Side-chain replacements in a nanobody against an SMI1/KNR4 family protein

The target is an SMI1/KNR4 family protein: MAQPKIFALHKLTFNDSYPGLDATIIESMLPSKFKGREHFINFYSRYNGGYFDGGAFIYRDLFYKITTRDPNLFEIESFHYIETPGILQHPRHLSITEVINNKKISYPRNPELFQNNIPFAGNCGDNDFWLDTVTGSVKYTAMEDDIGPNNAILVAPSFLDFYTQIQGSRRN

The starting nanobody, numbered sequentially along the chain: QLQLVESGGGLVQAGGSMRLSCAASRNIGINITGWHRQAPGKQRELVAKIGPIAIEYADSVKGRFTISRDNTKNTVYLQMNSLKVEDTAVYYCAATDYEDARTYWGQGTQVTVSS

The predicted pose of the binder on its target:
Amino acid sequence: MAQPKIFALHKLTFNDSYPGLDATIIESMLPSKFKGREHFINFYSRYNGGYFDGGAFIYRDLFYKITTRDPNLFEIESFHYIETPGILQHPRHLSITEVINNKKISYPRNPELFQNNIPFAGNCGDNDFWLDTVTGSVKYTAMEDDIGPNNAILVAPSFLDFYTQIQGSRRN
Amino acid sequence: QLQLVESGGGLVQAGGSMRLSCAASRNIGINITGWHRQAPGKQRELVAKIGPIAIEYADSVKGRFTISRDNTKNTVYLQMNSLKVEDTAVYYCAATDYEDARTYWGQGTQVTVSS
């Protein structure tokens, strides 16, 4: 399957996935339990990262009451891949490990973020979507002077909720 | 085969600190590695693990123990602070080899915390 069926239904074009990983390997990489853990494993066992040609985004107001000052639209460029031996470097997107290492160097003041969150997706503004491995929610951090729990924005209650609601065409 | 060698164990007073090391015989930089322990009369339990995308700690050691990895030395560390008598156990290094999906274990190192 070239992409998830839900992505095609939502008018997305998701390309350049590496082959899915053995589910047992993915399981060993994650904390033992959190909400939606099985959905992250299932996704990466079929699609190890990928890139949205033609654009992708998600609306926050599907899940959360927001104000006129809150950002509602988040653009998504790619899902970061899990690096394994033998994976050739992909020119268009990063591995999760690369993102973790780059963010730790650029934003060293909040090490707790990296202990309990996985940066699994991003956009062209060097902003990232994080899977919270305590709550199972998806959060968003914009490029700022400091990246940490206090400036993370709730996007979706779970990994499943997040990826099934990504859209390729705007409302109206 | 992947070989793991623990070092750094021994006797320490309660409230003290100790650092365990686990040297791998080859590059394991993207593999899952971690520490387990087995106290007398108890089952082996996870203490901490570190992988390419996440870190996990047992609740009993959060805030006191820190796992880290030096990929250039193929070595995983466990820094243990504020040690308690209850931390007394044999500590085992474990690594899951990505290539064969097997978990390999070291021989163990004794940590004894005296009051």
């Amino acid at each position: 399957m070239a992409q998830p069926k839900i992505f095609a239904l939502h008018k997305l074009t998701f390309n350049d996935s590496y082959p899915g990983l053995d589910a047992t390997i993915i399981e060993s990489m994650l904390p033992s339990k959190f909400k939606g853990r099985e959905h992250f494993i299932n996704f990466y066992s079929r699609y190890n990262g990928g890139y949205f040609d033609g654009g992708a985004f998600i609306y926050r107001d599907l899940f959360y009451k927001i104000t006129t000052r809150d950002p509602n639209l988040f653009e998504i460029e790619s899902f970061h891949y899990i690096e394994t031996p033998g994976i050739l470097q992909h020119p268009r997107h990063l591995s999760i490990t690369e993102v973790i290492n780059n963010k730790k160097i650029s934003y060293p003041r909040n090490p707790e973020l990296f202990q309990n969150n996985i940066p699994f997706a991003g956009n062209c503004g060097d902003n990232d979507f994080w899977l919270d491995t305590v709550t199972g929610s998806v959060k968003y951090t914009a490029m700022e002077d400091d990246i940490g729990p206090n400036n993370a924005i709730l996007v979706a209650p779970s990994f499943l909720d997040f990826y099934t609601q990504i859209q390729g065409s705007r409302r109206n | 085969q992947l070989q793991l060698v623990e070092s750094g164990g021994g006797l320490v007073q309660a409230g003290g600190s100790m650092r365990l090391s686990c040297a791998a015989s080859r590059n394991i930089g993207i593999n899952i590695t971690g520490w387990h322990r087995q106290a007398p009369g108890k089952q082996r339990e996870l203490v901490a693990k570190i992988g390419p995308i996440a870190i996990e700690y047992a609740d009993s050691v959060k805030g006191r123990f820190t796992i880290s990895r030096d990929n250039t030395k193929n070595t995983v560390y466990l820094q243990m602070n504020s040690l308690k008598v209850e931390d007394t156990a044999v500590y085992y290094c474990a690594a899951t080899d990505y290539e064969d999906a097997r978990t390999y274990w070291g021989q163990g190192t004794q940590v004894t915390v005296s009051s």

Every structure and binding outcome described here comes from computational prediction, and none is measured.

The first mutant is Y98H, in the binder's CDR3, where the tyrosine rests against target I25, T84 and P85. In this variant the predicted interaction with the target is weakened, so the starting design remains the baseline. No reliable bound arrangement emerges, but histidine may be too polar for this largely nonpolar patch.

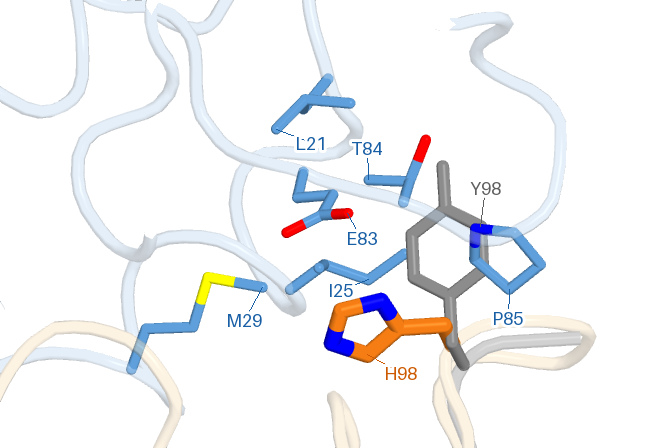
Y98H, with the old side chain in gray, the new one in orange, and target residues including I25, T84 and P85 in blue. Each close-up shows one of several predicted models, with close polar atoms joined by dashes; a bond that most other predictions lack is treated as absent in the text.

Next, K49L and P52A are paired in CDR2. Binder K49 hydrogen-bonds to the backbone of target S28 and L30, while P52 touches target M29 and makes a backbone hydrogen bond to target T97. The pair is predicted to be affinity-reducing and is dropped. The mutant's placement is uncertain. Leucine cannot make lysine's hydrogen bonds and alanine restrains a loop less than proline, so either could be responsible.

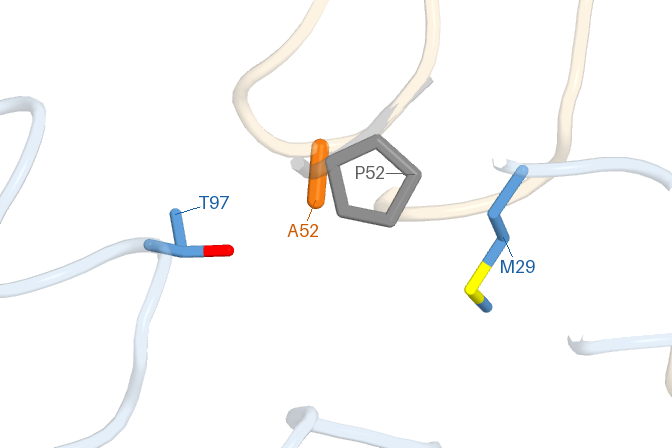
P52A laid onto the earlier design's pose, beside target M29 and T97.

P52V with E56K changes the same proline along with a CDR2 glutamate that lies against target P31 and S32, hydrogen-bonding to the serine's backbone and side chain. Predicted binding is worse than that of the baseline, which stays. There are no trustworthy new contacts to read. Lysine cannot accept hydrogen bonds as glutamate does, but losing the proline may also matter.

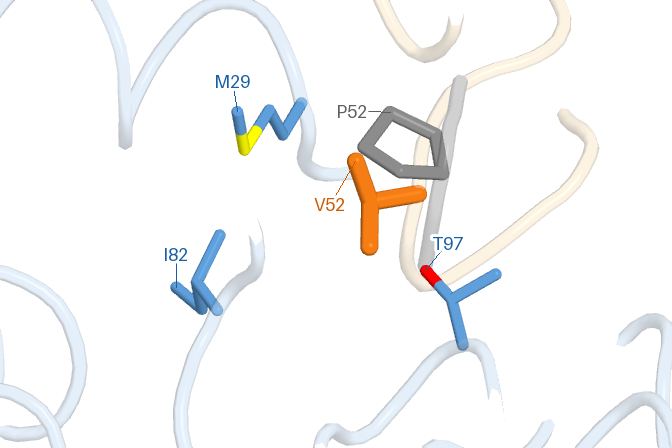
P52V laid onto the earlier design's pose, near target M29, I82 and T97.

A54I and I55T replace neighbors in CDR2. Binder A54 only grazes target M29 and P31, and I55 just brushes target Q115. Against the baseline, this mutant wins on predicted affinity, and both replacements are carried forward. I54 now sits against target P31, while T55 has no lasting contact. Elsewhere, binder I53 gains target I100 and binder A101 gains target D22, while P52 loses its M29 contact and T97 hydrogen bond. Better filling of the space beside P31 is a plausible cause, though neither replacement is tested alone.

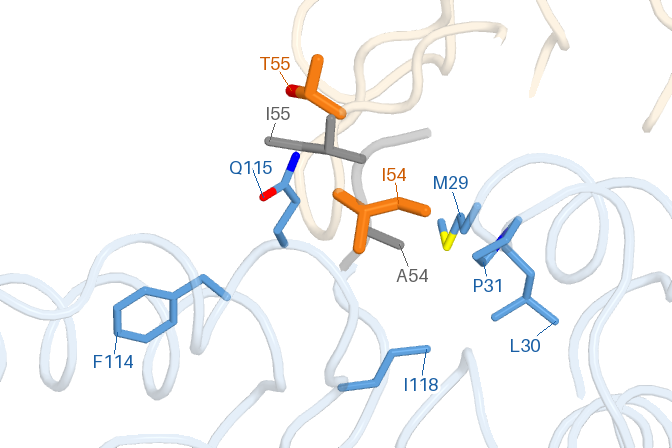
A54I and I55T, with target residues including M29, P31 and Q115.

On this new baseline, I30Q is combined with K49I. Binder I30, in CDR1, contacts target T84 and P85, and K49 bonds to the target backbone at S28 and L30. With both replacements in place, the binder is predicted to underperform the baseline by a wide margin, and neither is kept. No dependable complex is found. Making a nonpolar contact polar and removing a hydrogen-bond donor could each contribute.

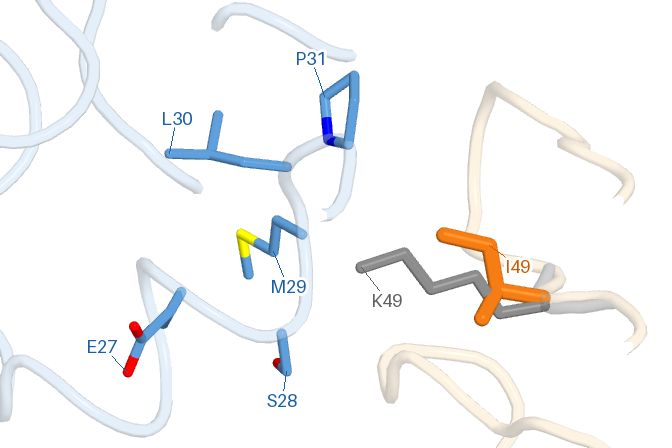
K49I laid onto the earlier design's pose, along target E27 through P31.

The next mutant carries P52T and E56Y. At this stage binder P52 only skims target T97 and I100, while E56 touches target P31 and hydrogen-bonds to the backbone of target S32. The modelled interaction is greatly weakened, and the baseline stands. The binder cannot be placed with confidence. A bulky tyrosine may fail to reproduce the glutamate's hydrogen bond, but its effect cannot be separated from the threonine's.

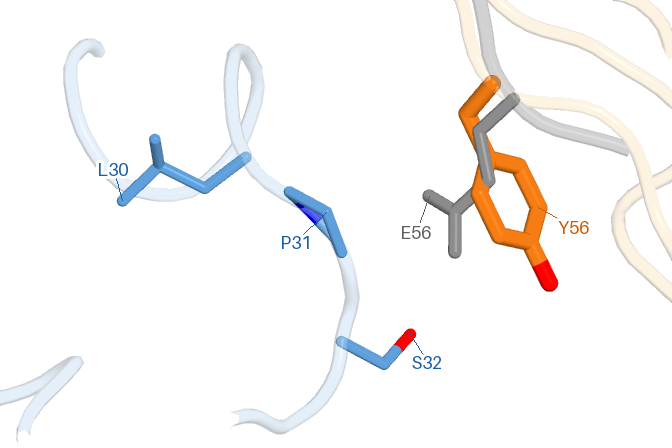
E56Y beside target L30, P31 and S32.

E56K is then tried alone, reversing the charge of the side chain that meets target P31 and S32. The prediction classes it as strongly affinity-reducing, and it is discarded. Although the bound geometry is unresolved, this mutant shows that position 56 matters by itself. The backbone of target S32 probably needs a hydrogen-bond acceptor, which the lysine side chain lacks.

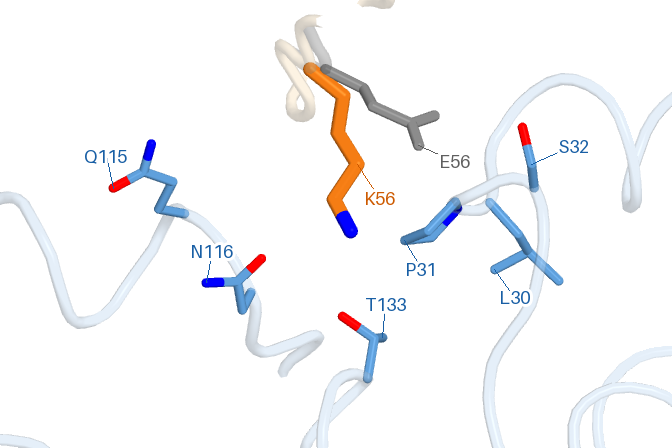
E56K laid onto the earlier design's pose, with target residues including P31, S32 and N116.

E56Q gives that same glutamate, facing target P31 and S32, a neutral stand-in of similar shape. Computed binding is worse than that of the baseline, so E56 stays. Q56 still touches P31 but loses the hydrogen bond to the S32 backbone. Binder P52 regains its contacts with target M29 and T97, Y98 picks up target L21, and I53 lets go of target I100. Shape alone seems insufficient, perhaps because a carboxylate is a stronger acceptor than an amide.

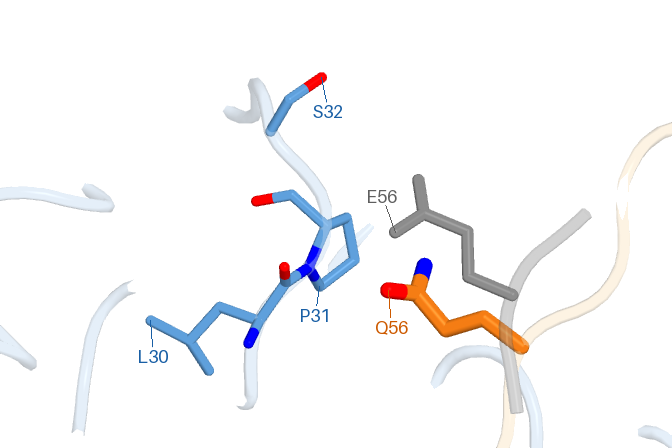
E56Q with target L30, P31 and S32.

In CDR3, T96N and A101V come together. Binder T96 leans on target S28, and A101 on target D22 and I25. Against the baseline, the mutant loses heavily on predicted affinity and is set aside. It has no well-defined placement. Both new side chains are larger and may crowd the target helix, though either one could account for the loss.

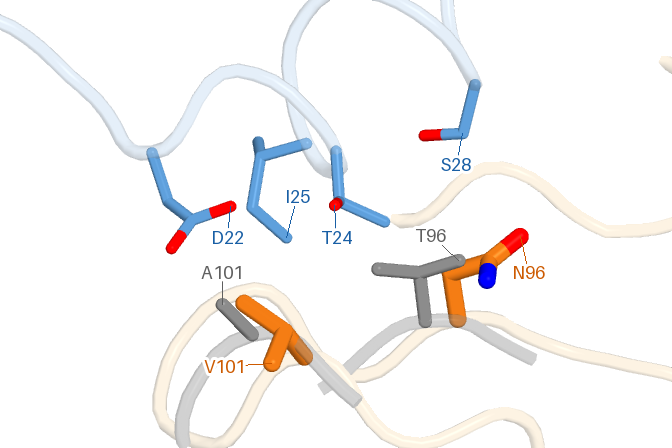
T96N and A101V, with target D22, T24, I25 and S28.

K49R with Y98V alters the lysine that bonds to the backbone of target S28 and L30, and the tyrosine that now covers target I25, M29, T84 and P85. With these in place, the binder is expected to underperform the baseline, which is retained. The modelled complex is too uncertain to interpret. Arginine keeps the charge but changes the donor geometry, and valine may be too short to span the patch.

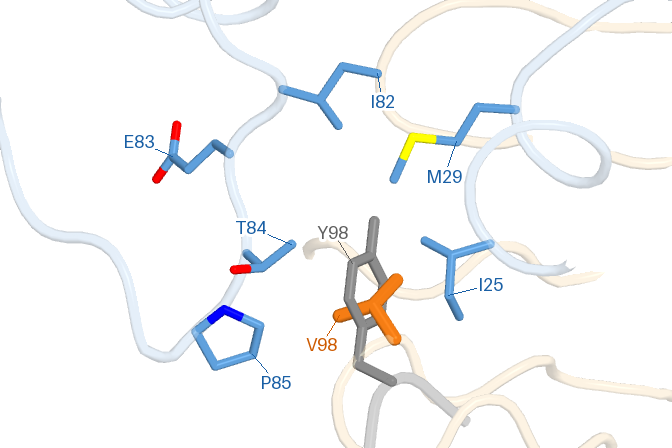
Y98V among target residues including I25, M29, T84 and P85.

Y98L replaces only that tyrosine, over target I25, M29, T84 and P85. In this variant the predicted interaction is strengthened, and it becomes the baseline. L98 keeps I25, M29 and P85 but no longer reaches T84, so added contacts do not explain the gain. The patch apparently needs no aromatic ring or hydroxyl, and a wholly nonpolar leucine may simply fit it more comfortably.

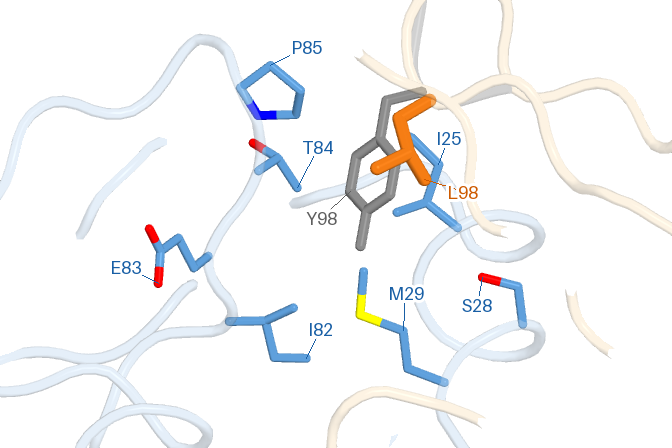
Y98L among target residues including I25, M29, T84 and P85.

I54R puts a long, charged side chain where the binder's isoleucine meets target P31. It is predicted to be sharply affinity-reducing, so I54 stays. No convincing bound arrangement is obtained. A likely reason is that the proline ring offers a nonpolar surface, with nothing to compensate for burying a charge.

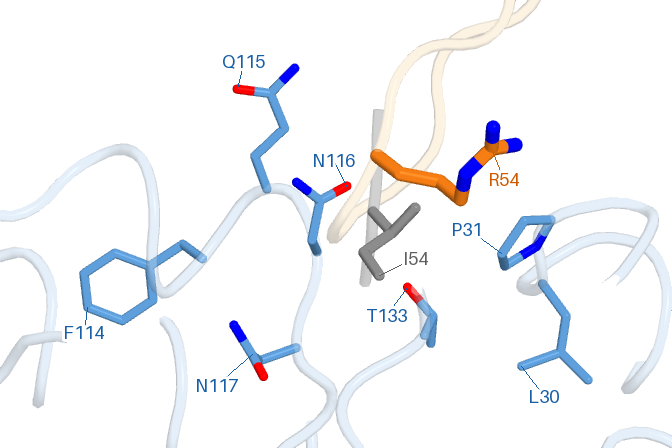
I54R with target residues including L30, P31, F114 and Q115.

N31A and L98H follow. Binder N31, in CDR1, hydrogen-bonds to target S28, and L98 lies on target I25, M29 and P85. Predicted binding is far worse than that of the baseline, and both are dropped. The mutant's position on the target is unclear. Histidine at 98 is already disfavored in the first mutant, and losing the N31 hydrogen bond may add to the cost.

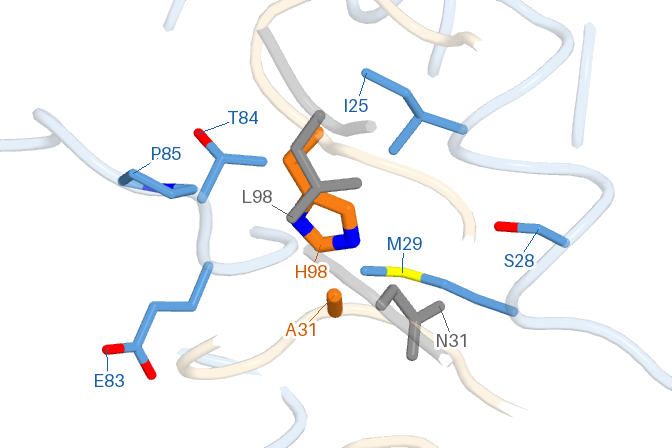
N31A and L98H, with target residues including I25, S28, M29 and P85.

A101H enlarges the CDR3 alanine that sits against target D22 and I25. Against the baseline, this mutant loses on computed affinity and is not kept. H101 holds on to I25 but not D22, and binder T96 loses its contact with target S28. This suggests that the ring nudges the loop away from the helix.

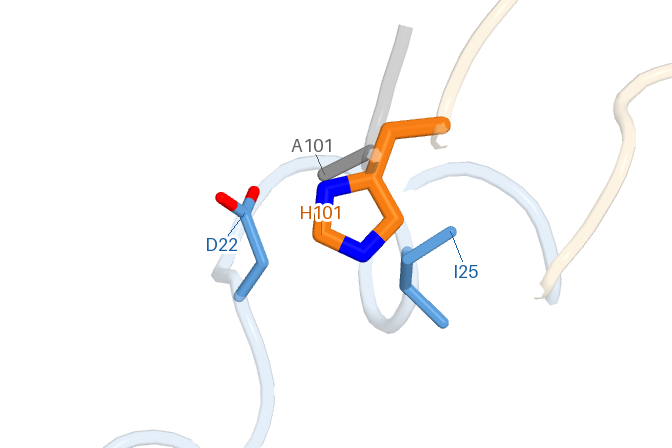
A101H beside target D22 and I25.

P52H changes only the CDR2 proline, which in the current baseline contacts target M29 and T97. With it in place, the binder is predicted to fall far short of the baseline, so P52 stays. H52 touches T97 but loses M29. Proline probably supplies both a compact nonpolar surface and a loop shape that histidine cannot reproduce.

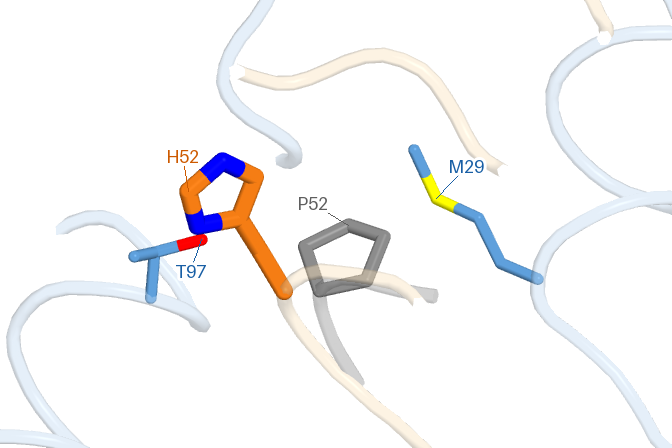
P52H beside target M29 and T97.

I32P alters a CDR1 isoleucine that touches target S28 and M29 in the starting design but has no consistent contact in the baseline. In this variant the predicted interaction is greatly strengthened, and the replacement is kept. P32 settles against target S28. That contact seems modest for so large a gain, so proline may also hold CDR1 in a shape that suits the target.

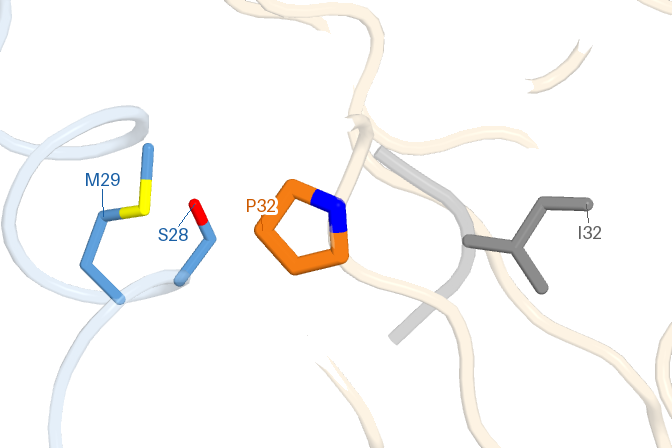
I32P beside target S28 and M29.

The best design overall carries I32P, A54I, I55T and Y98L. It has a confidently modelled interface and is predicted to bind far better than the start. Its sequence is: QLQLVESGGGLVQAGGSMRLSCAASRNIGINPTGWHRQAPGKQRELVAKIGPIITEYADSVKGRFTISRDNTKNTVYLQMNSLKVEDTAVYYCAATDLEDARTYWGQGTQVTVSS

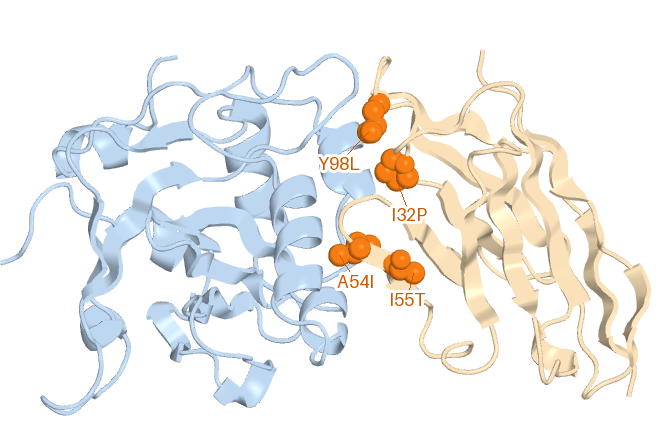
The whole final complex, with the target in pale blue, the binder in pale orange, and side chains that differ from the start as orange spheres.

For this target, the predictions favor aliphatic side chains on its nonpolar patches. Leucine suits binder position 98, over target I25, M29 and P85. Isoleucine suits position 54, against target L30 and P31, although its gain comes jointly with I55T. The unchanged binder I53 reaches target M29, I96, I100 and I118. Closer in, compact residues are favored: proline at 32 and threonine at 96 against target S28, proline at 52 against target M29, and alanine at 101 against target D22 and I25.

The favored polar contacts involve the target's backbone. Glutamate at binder position 56, bonding to target S32, has the clearest support, since even glutamine lowers predicted binding. Lysine at 49, bonding to target S28 and L30, also looks worth keeping, though like I30, N31 and T96 it is only ever replaced alongside another residue. The predictions argue against a positive charge at 54 or 56, histidine at 98, and added bulk at 52 or 101.